A binder for this site on homocysteine methyltransferase from the Bacillus cereus group faces a chemically mixed surface. Aliphatic and aromatic side chains lie among amides and charged groups, mostly on strands and loops. The problem is to cover nonpolar surface without stripping water from polar groups that then have no partner. All effects on binding described here, like the structures behind them, are computed rather than measured.

Target sequence: MANQAVQNKVIENVKGKNSKVHFILNNGFRIEGKILDYDDFCILVSSKAPFKEKQTGDKQVFQKQLIYKHNISTIELPNTFKY

The starting design, a 63-residue minibinder: MRPAVRVLLASLSPRQRREFRRIFSELERSGAFERAPPSEPIFAGNFAFIVTPDGAIIISVRQ

Co-folded model of the target and the binder:
Amino acid sequence: MANQAVQNKVIENVKGKNSKVHFILNNGFRIEGKILDYDDFCILVSSKAPFKEKQTGDKQVFQKQLIYKHNISTIELPNTFKY
Amino acid sequence: MRPAVRVLLASLSPRQRREFRRIFSELERSGAFERAPPSEPIFAGNFAFIVTPDGAIIISVRQ
Repeated sequence: MANQAVQNKVIENVKGKNSKVHFILNNGFRIEGKILDYDDFCILVSSKAPFKEKQTGDKQVFQKQLIYKHNISTIELPNTFKY
Repeated sequence: MRPAVRVLLASLSPRQRREFRRIFSELERSGAFERAPPSEPIFAGNFAFIVTPDGAIIISVRQ
């Protein structure tokens, strides 16, 4: 499932269906959100930043995250997702 | 500028784009990304940057 053509097809379908999914990155980061846009190298995700729980007493809330496709270990799809 | 950043920039207001370009260029020129501890965010303006061990950068935007 690490084939880039398969990954791109999943990304296209997730965006087209406006589905909320989980991205698990190679460094262990977990990002939940919807795909706003993407190109050959990156995905723009609408989600809260993963740093919320690791910040000081003041929470940092972020709305958009840009991630690299090559950093993605897994895309977890919801049980209701259909190709 | 890297191609991936274009997707992010298209999602920003003109003011946010100017701020991003200024901040990113300064961090890059100063070597901040090279000195950053893995997984520790660099907060600058309305942005946070995390350098992954493989050299990619996660960019988060606050509004």

Each step makes one or more replacements in the template, the best binder so far, and is compared with it. The starting design is the first template, and it has no reliably predicted position on the target.

The first step puts threonine in place of Ile58, in the binder's third strand, and computed binding goes down. Threonine keeps the branched shape of isoleucine but is smaller and more polar. Neither design docks with confidence, so the loss cannot be traced to a contact.

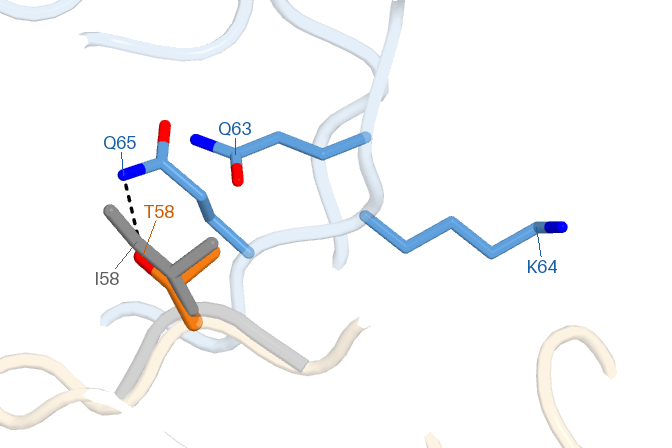
Threonine (orange) in place of Ile58 (gray), with the old binder laid onto the new pose and target Gln63, Lys64 and Gln65 in blue. Dashes in these pictures mark polar contacts in a single prediction; a bond that most other predictions lack is treated as absent in the text.

Leucine in place of Ser39, in a binder loop, is expected to reduce affinity. A small hydroxyl-bearing residue gives way to a larger hydrocarbon, but the pose remains too uncertain to show what either touches.

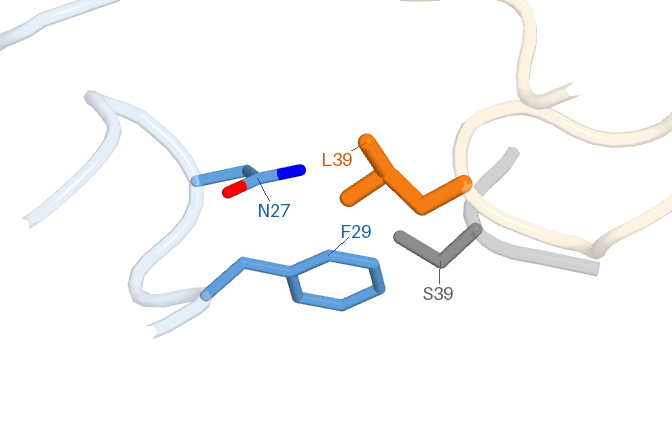
Leucine in place of Ser39, with target Asn27 and Phe29.

With asparagine in place of Val7 in the first helix and glutamine in place of Phe43 in the first strand, the design is expected to be a weaker binder. Both replacements turn nonpolar groups into amides, which cost more to bury, although no dependable structure supports that explanation.

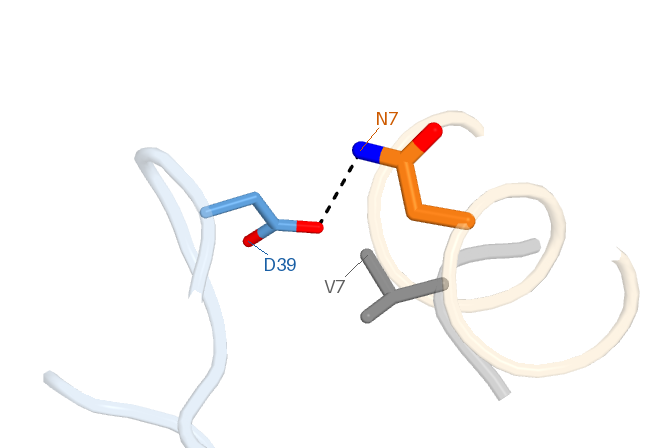
Asparagine in place of Val7, with target Asp39 and the old binder laid onto the new pose.

Asparagine in place of Asp54, in the loop before the third strand, lowers computed binding. The replacement removes a negative charge with little change in size. The docking stays unresolved, leaving the role of that charge unknown.

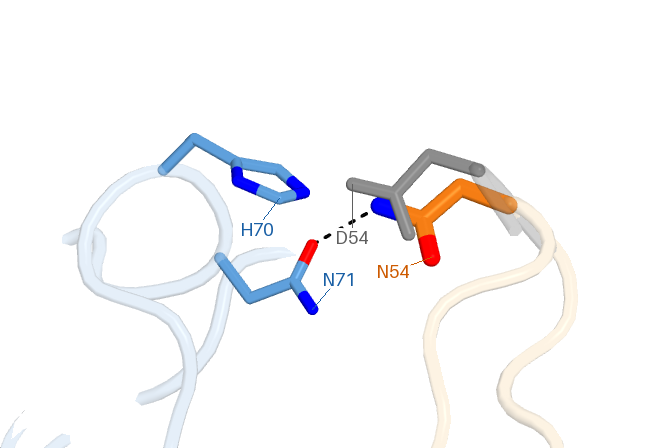
Asparagine in place of Asp54, with target His70 and Asn71.

Valine in place of Leu8, in the first helix, together with alanine in place of Ile58 is expected to reduce affinity. Both side chains shrink and offer less nonpolar surface, but without a trustworthy pose this is only a possible cause.

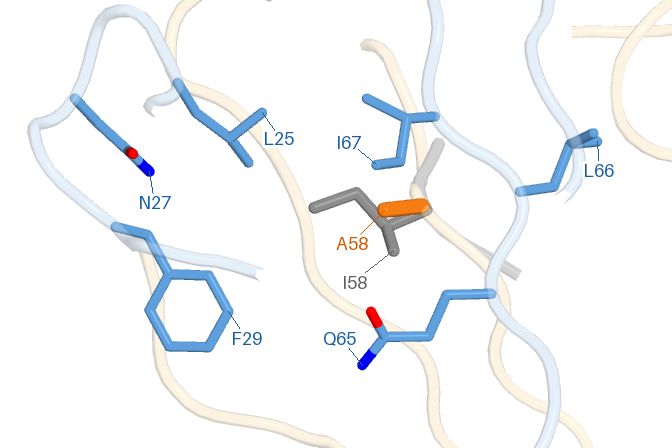
Alanine in place of Ile58, with target Leu25, Asn27, Phe29, Gln65, Leu66 and Ile67.

The next step puts tyrosine in place of Leu8 and valine in place of Ile50, and computed binding goes down. The helix gains an aromatic ring while the second strand loses a methylene group. There are no reliable contacts to distinguish the two effects.

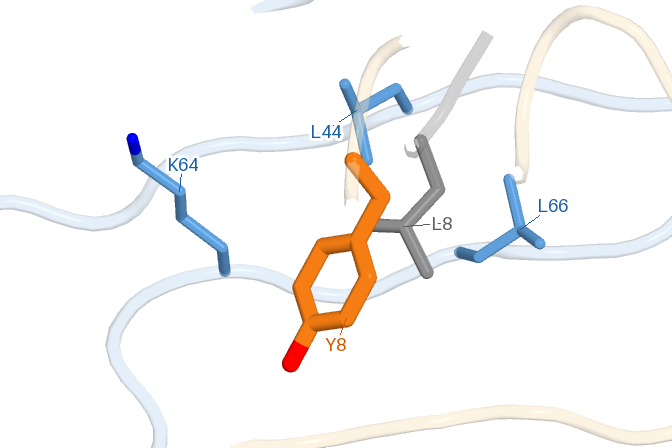
Tyrosine in place of Leu8, with target Leu44, Lys64 and Leu66.

A variant with glutamate in place of Leu8 and phenylalanine in place of Ile58 is expected to be a weaker binder. Either the new charge or the bulkier ring could be responsible, and the placement on the target is still unsettled.

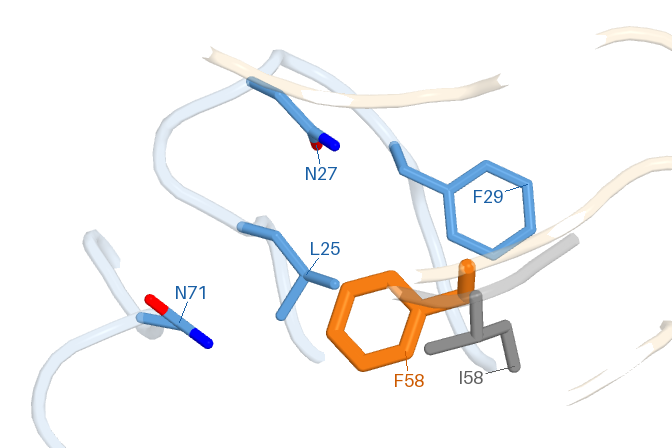
Phenylalanine in place of Ile58, with target Leu25, Asn27, Phe29 and Asn71 and the old binder laid onto the new pose.

Methionine in place of Arg2, near the amino terminus, and threonine in place of Arg62, in the third strand, are together expected to reduce affinity. The binder loses two positive charges, but the modelled complex is too doubtful to say whether either had a partner.

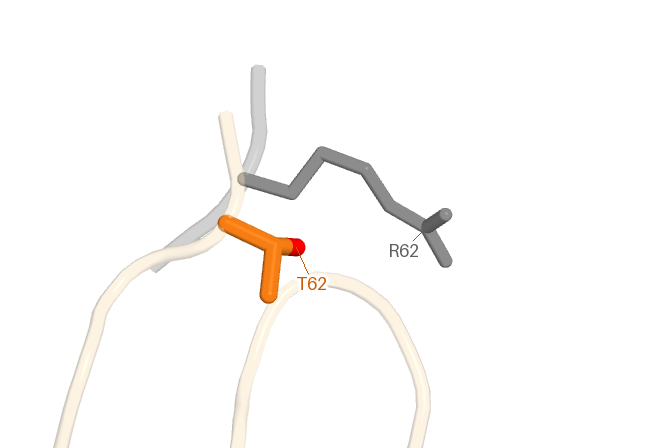
Threonine in place of Arg62, with the old binder laid onto the new pose and no target residue near enough to draw.

With alanine in place of Ile58 and threonine in place of Ser60, computed binding goes down. These positions share one face of the third strand, which loses bulk at one and gains a methyl group at the other. No credible pose explains the result, and the starting design remains the template.

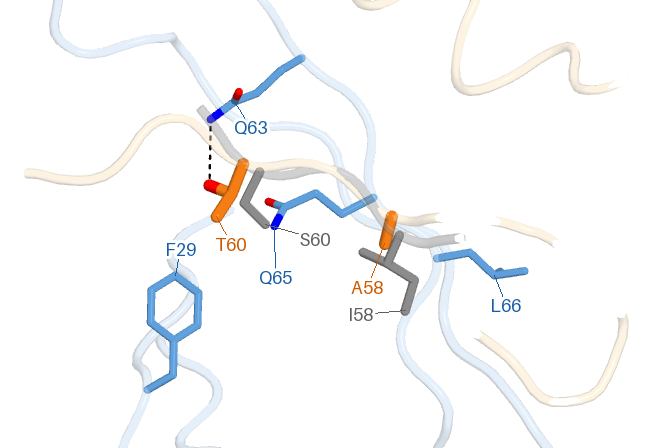
Alanine in place of Ile58 and threonine in place of Ser60, with target Phe29, Gln63, Gln65 and Leu66 and the old binder laid onto the new pose.

Methionine in place of Ile57, in the third strand, is expected to enhance affinity, and this variant becomes the template. The binder now takes a well-defined position, in which Met57 only grazes target Leu66, Ile67, Tyr68 and Asn71. Such light contact does not explain the gain by itself. Perhaps the flexible, unbranched methionine is easier to accommodate than isoleucine, which branches next to the backbone.

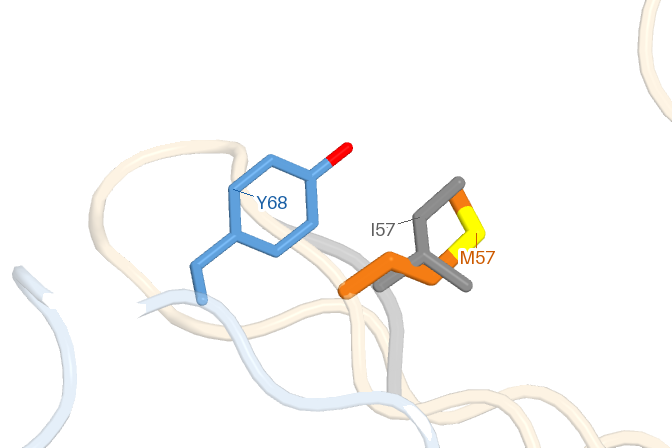
Methionine in place of Ile57, with target Tyr68.

With arginine in place of Pro53 and glycine in place of Ala56, computed binding goes up sharply, and both are carried forward. Loop position 53 has no persistent contact with the target before or after. In the third strand, Ala56 rests against target Tyr68 and His70, whereas glycine only brushes these residues and Asn71. Elsewhere, binder Gln63 gains a backbone hydrogen bond to target Val61, while binder Ser11 loses its contact with target Lys64. Removing a methyl group or freeing the loop from proline may let the strand pair further along the target, but the step does not separate the two.

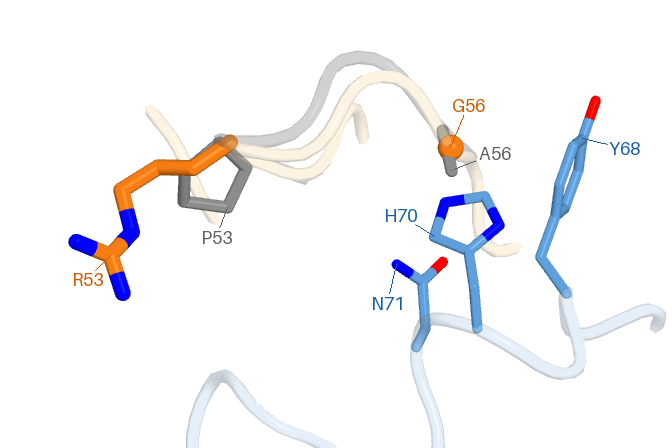
Arginine in place of Pro53 and glycine in place of Ala56, with target Tyr68, His70 and Asn71.

The design with methionine in place of Ser39 and leucine in place of Ser60 is expected to be a much weaker binder. In the template, Ser39 touches target Phe29, while Ser60 fits against target Phe51 and Phe62 and forms a hydrogen bond with target Gln65. The variant no longer docks reliably. Leucine cannot supply that hydrogen bond and may crowd the rings, though methionine could also contribute.

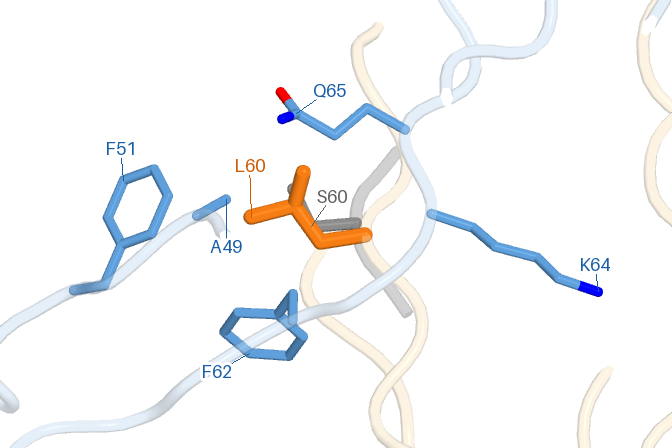
Leucine in place of Ser60, with target Ala49, Phe51, Phe62, Lys64 and Gln65.

Leucine in place of Ile58, combined with histidine in place of Arg62, is expected to reduce affinity greatly. Ile58 nestles among target Leu25, Phe29 and Ile67. Its isomer leucine keeps only Phe29 of these and meets target Ile31 and Pro50 instead. Arg62 forms a salt bridge with target Glu53 and lies against target Val61 and Phe62, whereas histidine retains just the Phe62 contact. The backbone hydrogen bond from binder Gln63 to target Val61 also disappears. Either the altered packing or the lost ion pair could loosen the strand.

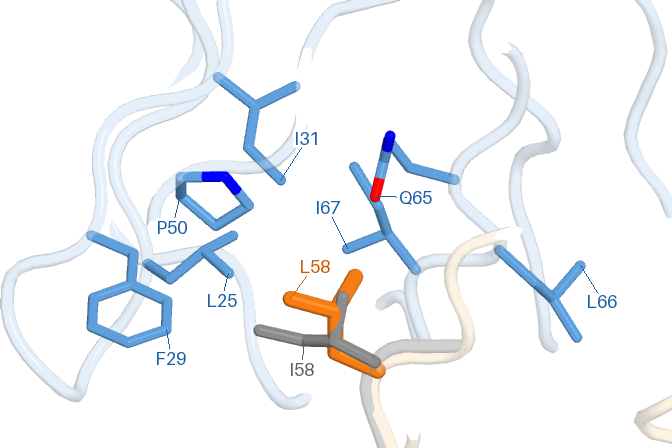
Leucine in place of Ile58, with target Leu25, Phe29, Ile31, Pro50, Gln65, Leu66 and Ile67.

With tyrosine in place of Arg62 as the only replacement, computed binding goes down. Tyrosine contacts target Phe51, Glu53, Gln60 and Phe62, and offers Glu53 a hydrogen bond where arginine makes a salt bridge. Binder Ser11 regains target Lys64, but binder Pro41 and Ala48 lose target Phe51, and binder Phe43 loses target Phe62. The ring seems to win its contacts at the expense of other binder residues. A preference for positive charge here would also fit the threonine and histidine variants.

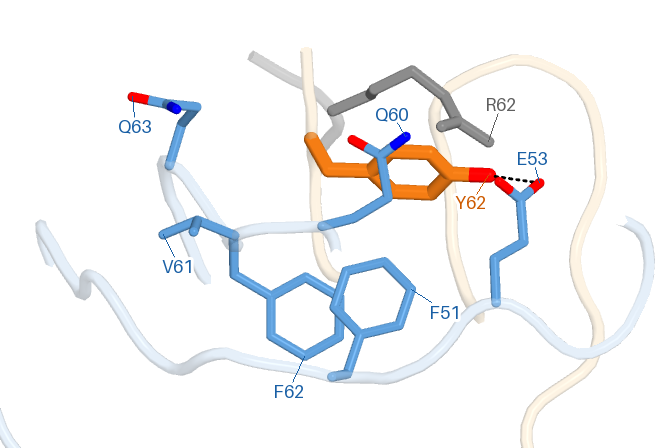
Tyrosine in place of Arg62, with target Phe51, Glu53, Gln60, Val61, Phe62 and Gln63.

Leucine in place of Phe43 and isoleucine in place of Ala48 give a design that is expected to be a far weaker binder. In the template, these residues of the first and second strands both lie against target Phe51 and Phe62, but the variant has no dependable pose. Both replacements stay nonpolar, which suggests that shape matters here. The lost aromatic ring, the added bulk at position 48, or both may spoil the fit.

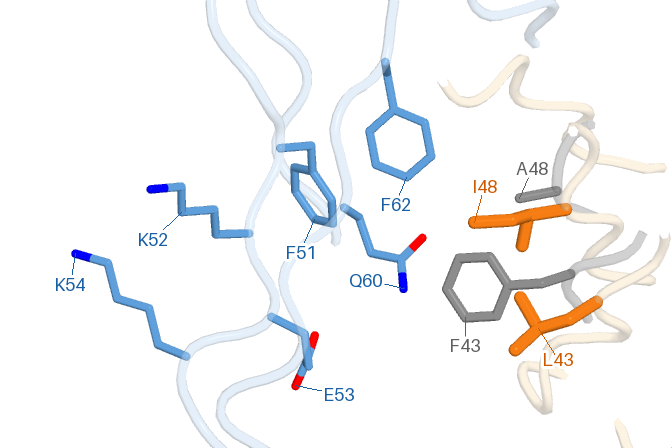
Leucine in place of Phe43 and isoleucine in place of Ala48, with target Phe51, Lys52, Glu53, Lys54, Gln60 and Phe62.

Aspartate in place of Ser39 and glutamine in place of Asp54 are together expected to enhance affinity, and both enter the template. Binder position 39 gives up target Phe29 to lie against target Asn27 and form a hydrogen bond with it. Position 54 loses its hydrogen bond to target Asn71, and the glutamine only skims target Asn26, His70 and Asn71. A carboxylate is a good acceptor for an amide, so the new bond is a plausible source of the gain, and one that neither leucine nor methionine could provide. Neither replacement is tested alone, however.

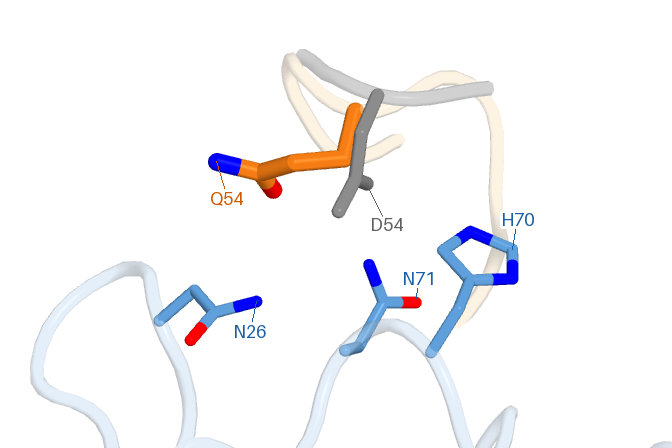
Glutamine in place of Asp54, with target Asn26, His70 and Asn71.

With arginine in place of Met57 and methionine in place of Ile58, computed binding goes down steeply. The binder can no longer be placed with confidence. Arginine may bring an unpaired charge close to target Leu66 and Tyr68, which Met57 lightly touches, and methionine may fail to reproduce the fit of Ile58 against target Leu25, Phe29 and Ile67.

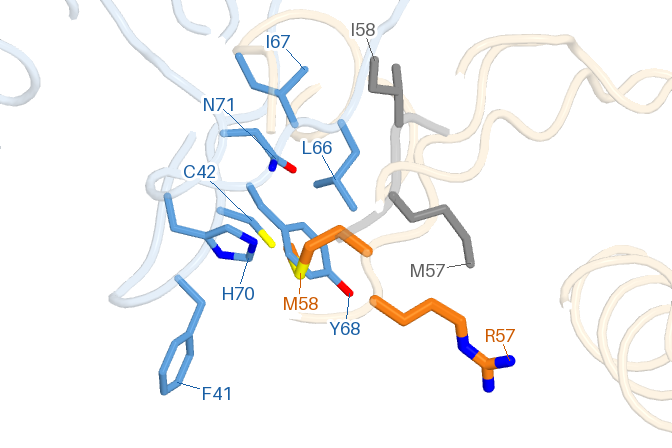
Arginine in place of Met57 and methionine in place of Ile58, laid onto the template's pose, with target Phe41, Cys42, Leu66, Ile67, Tyr68, His70 and Asn71.

Tyrosine in place of Leu8, paired with tryptophan in place of Ile58, is expected to reduce affinity severely. In the template, Leu8 leans on target Leu66 and Ile58 sits against target Leu25, Phe29 and Ile67, whereas the variant's docking is uncertain. Large, rigid rings may not fit where these aliphatic groups do, although the loss cannot be divided between them.

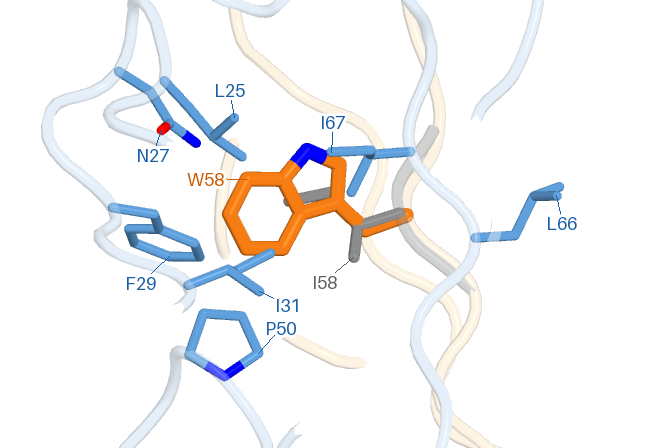
Tryptophan in place of Ile58, laid onto the template's pose, with target Leu25, Asn27, Phe29, Ile31, Pro50, Leu66 and Ile67.

The best design of the series carries Asp39, Arg53, Gln54, Gly56 and Met57. It has a confidently predicted interface and is expected to be a much stronger binder than the starting design.

Its sequence: MRPAVRVLLASLSPRQRREFRRIFSELERSGAFERAPPDEPIFAGNFAFIVTRQGGMIISVRQ

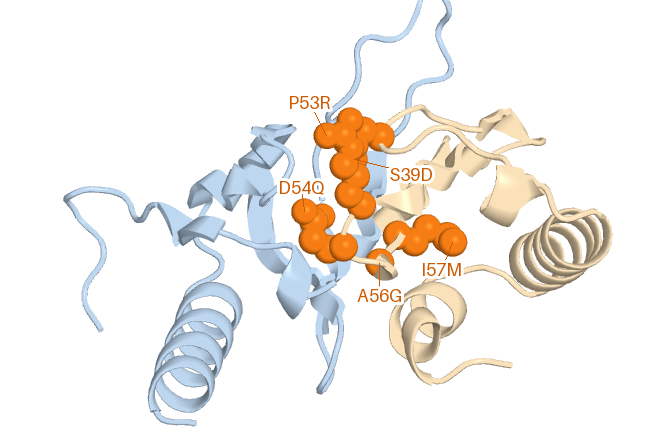
The whole final complex, with the target pale blue, the binder pale orange and the side chains that differ from the start as orange spheres.

The predictions favor a binder whose third strand pairs with the target's backbone. Binder Ile59 forms a backbone hydrogen bond with target Leu66, binder Val61 with target Gln63 and Lys64, and binder Gln63 with target Val61. Along this strand, the favored side chains are isoleucine at 58 for target Leu25, Phe29 and Ile67, a small hydroxyl at 60 for target Gln65, and arginine at 62 for target Glu53. Flexible methionine is preferred to isoleucine at 57, and glycine at 56 is favored in company with arginine at 53.

Around the strand, binder Pro41, Phe43, Ala48 and Ile50 together cover the rings of target Phe29, Phe51 and Phe62, while Ala4, Val7 and Leu8 of the binder's first helix meet target Tyr68, Leu44 and Leu66, respectively. Hydrogen bonds join binder Ser11 to target Lys64, binder Thr52 to target Asn71, and binder Asp39, favored together with Gln54, to target Asn27.

Single replacements argue against threonine at 58, leucine at 39, asparagine at 54 and tyrosine at 62. Paired replacements also caution, less specifically, against extra bulk at 48 and 60, loss of the ring at 43, and changes of size or shape at 8 and 58. Across this site, the predictions favor nonpolar side chains of matching shape, with the neighboring hydrogen bonds and salt bridge kept intact.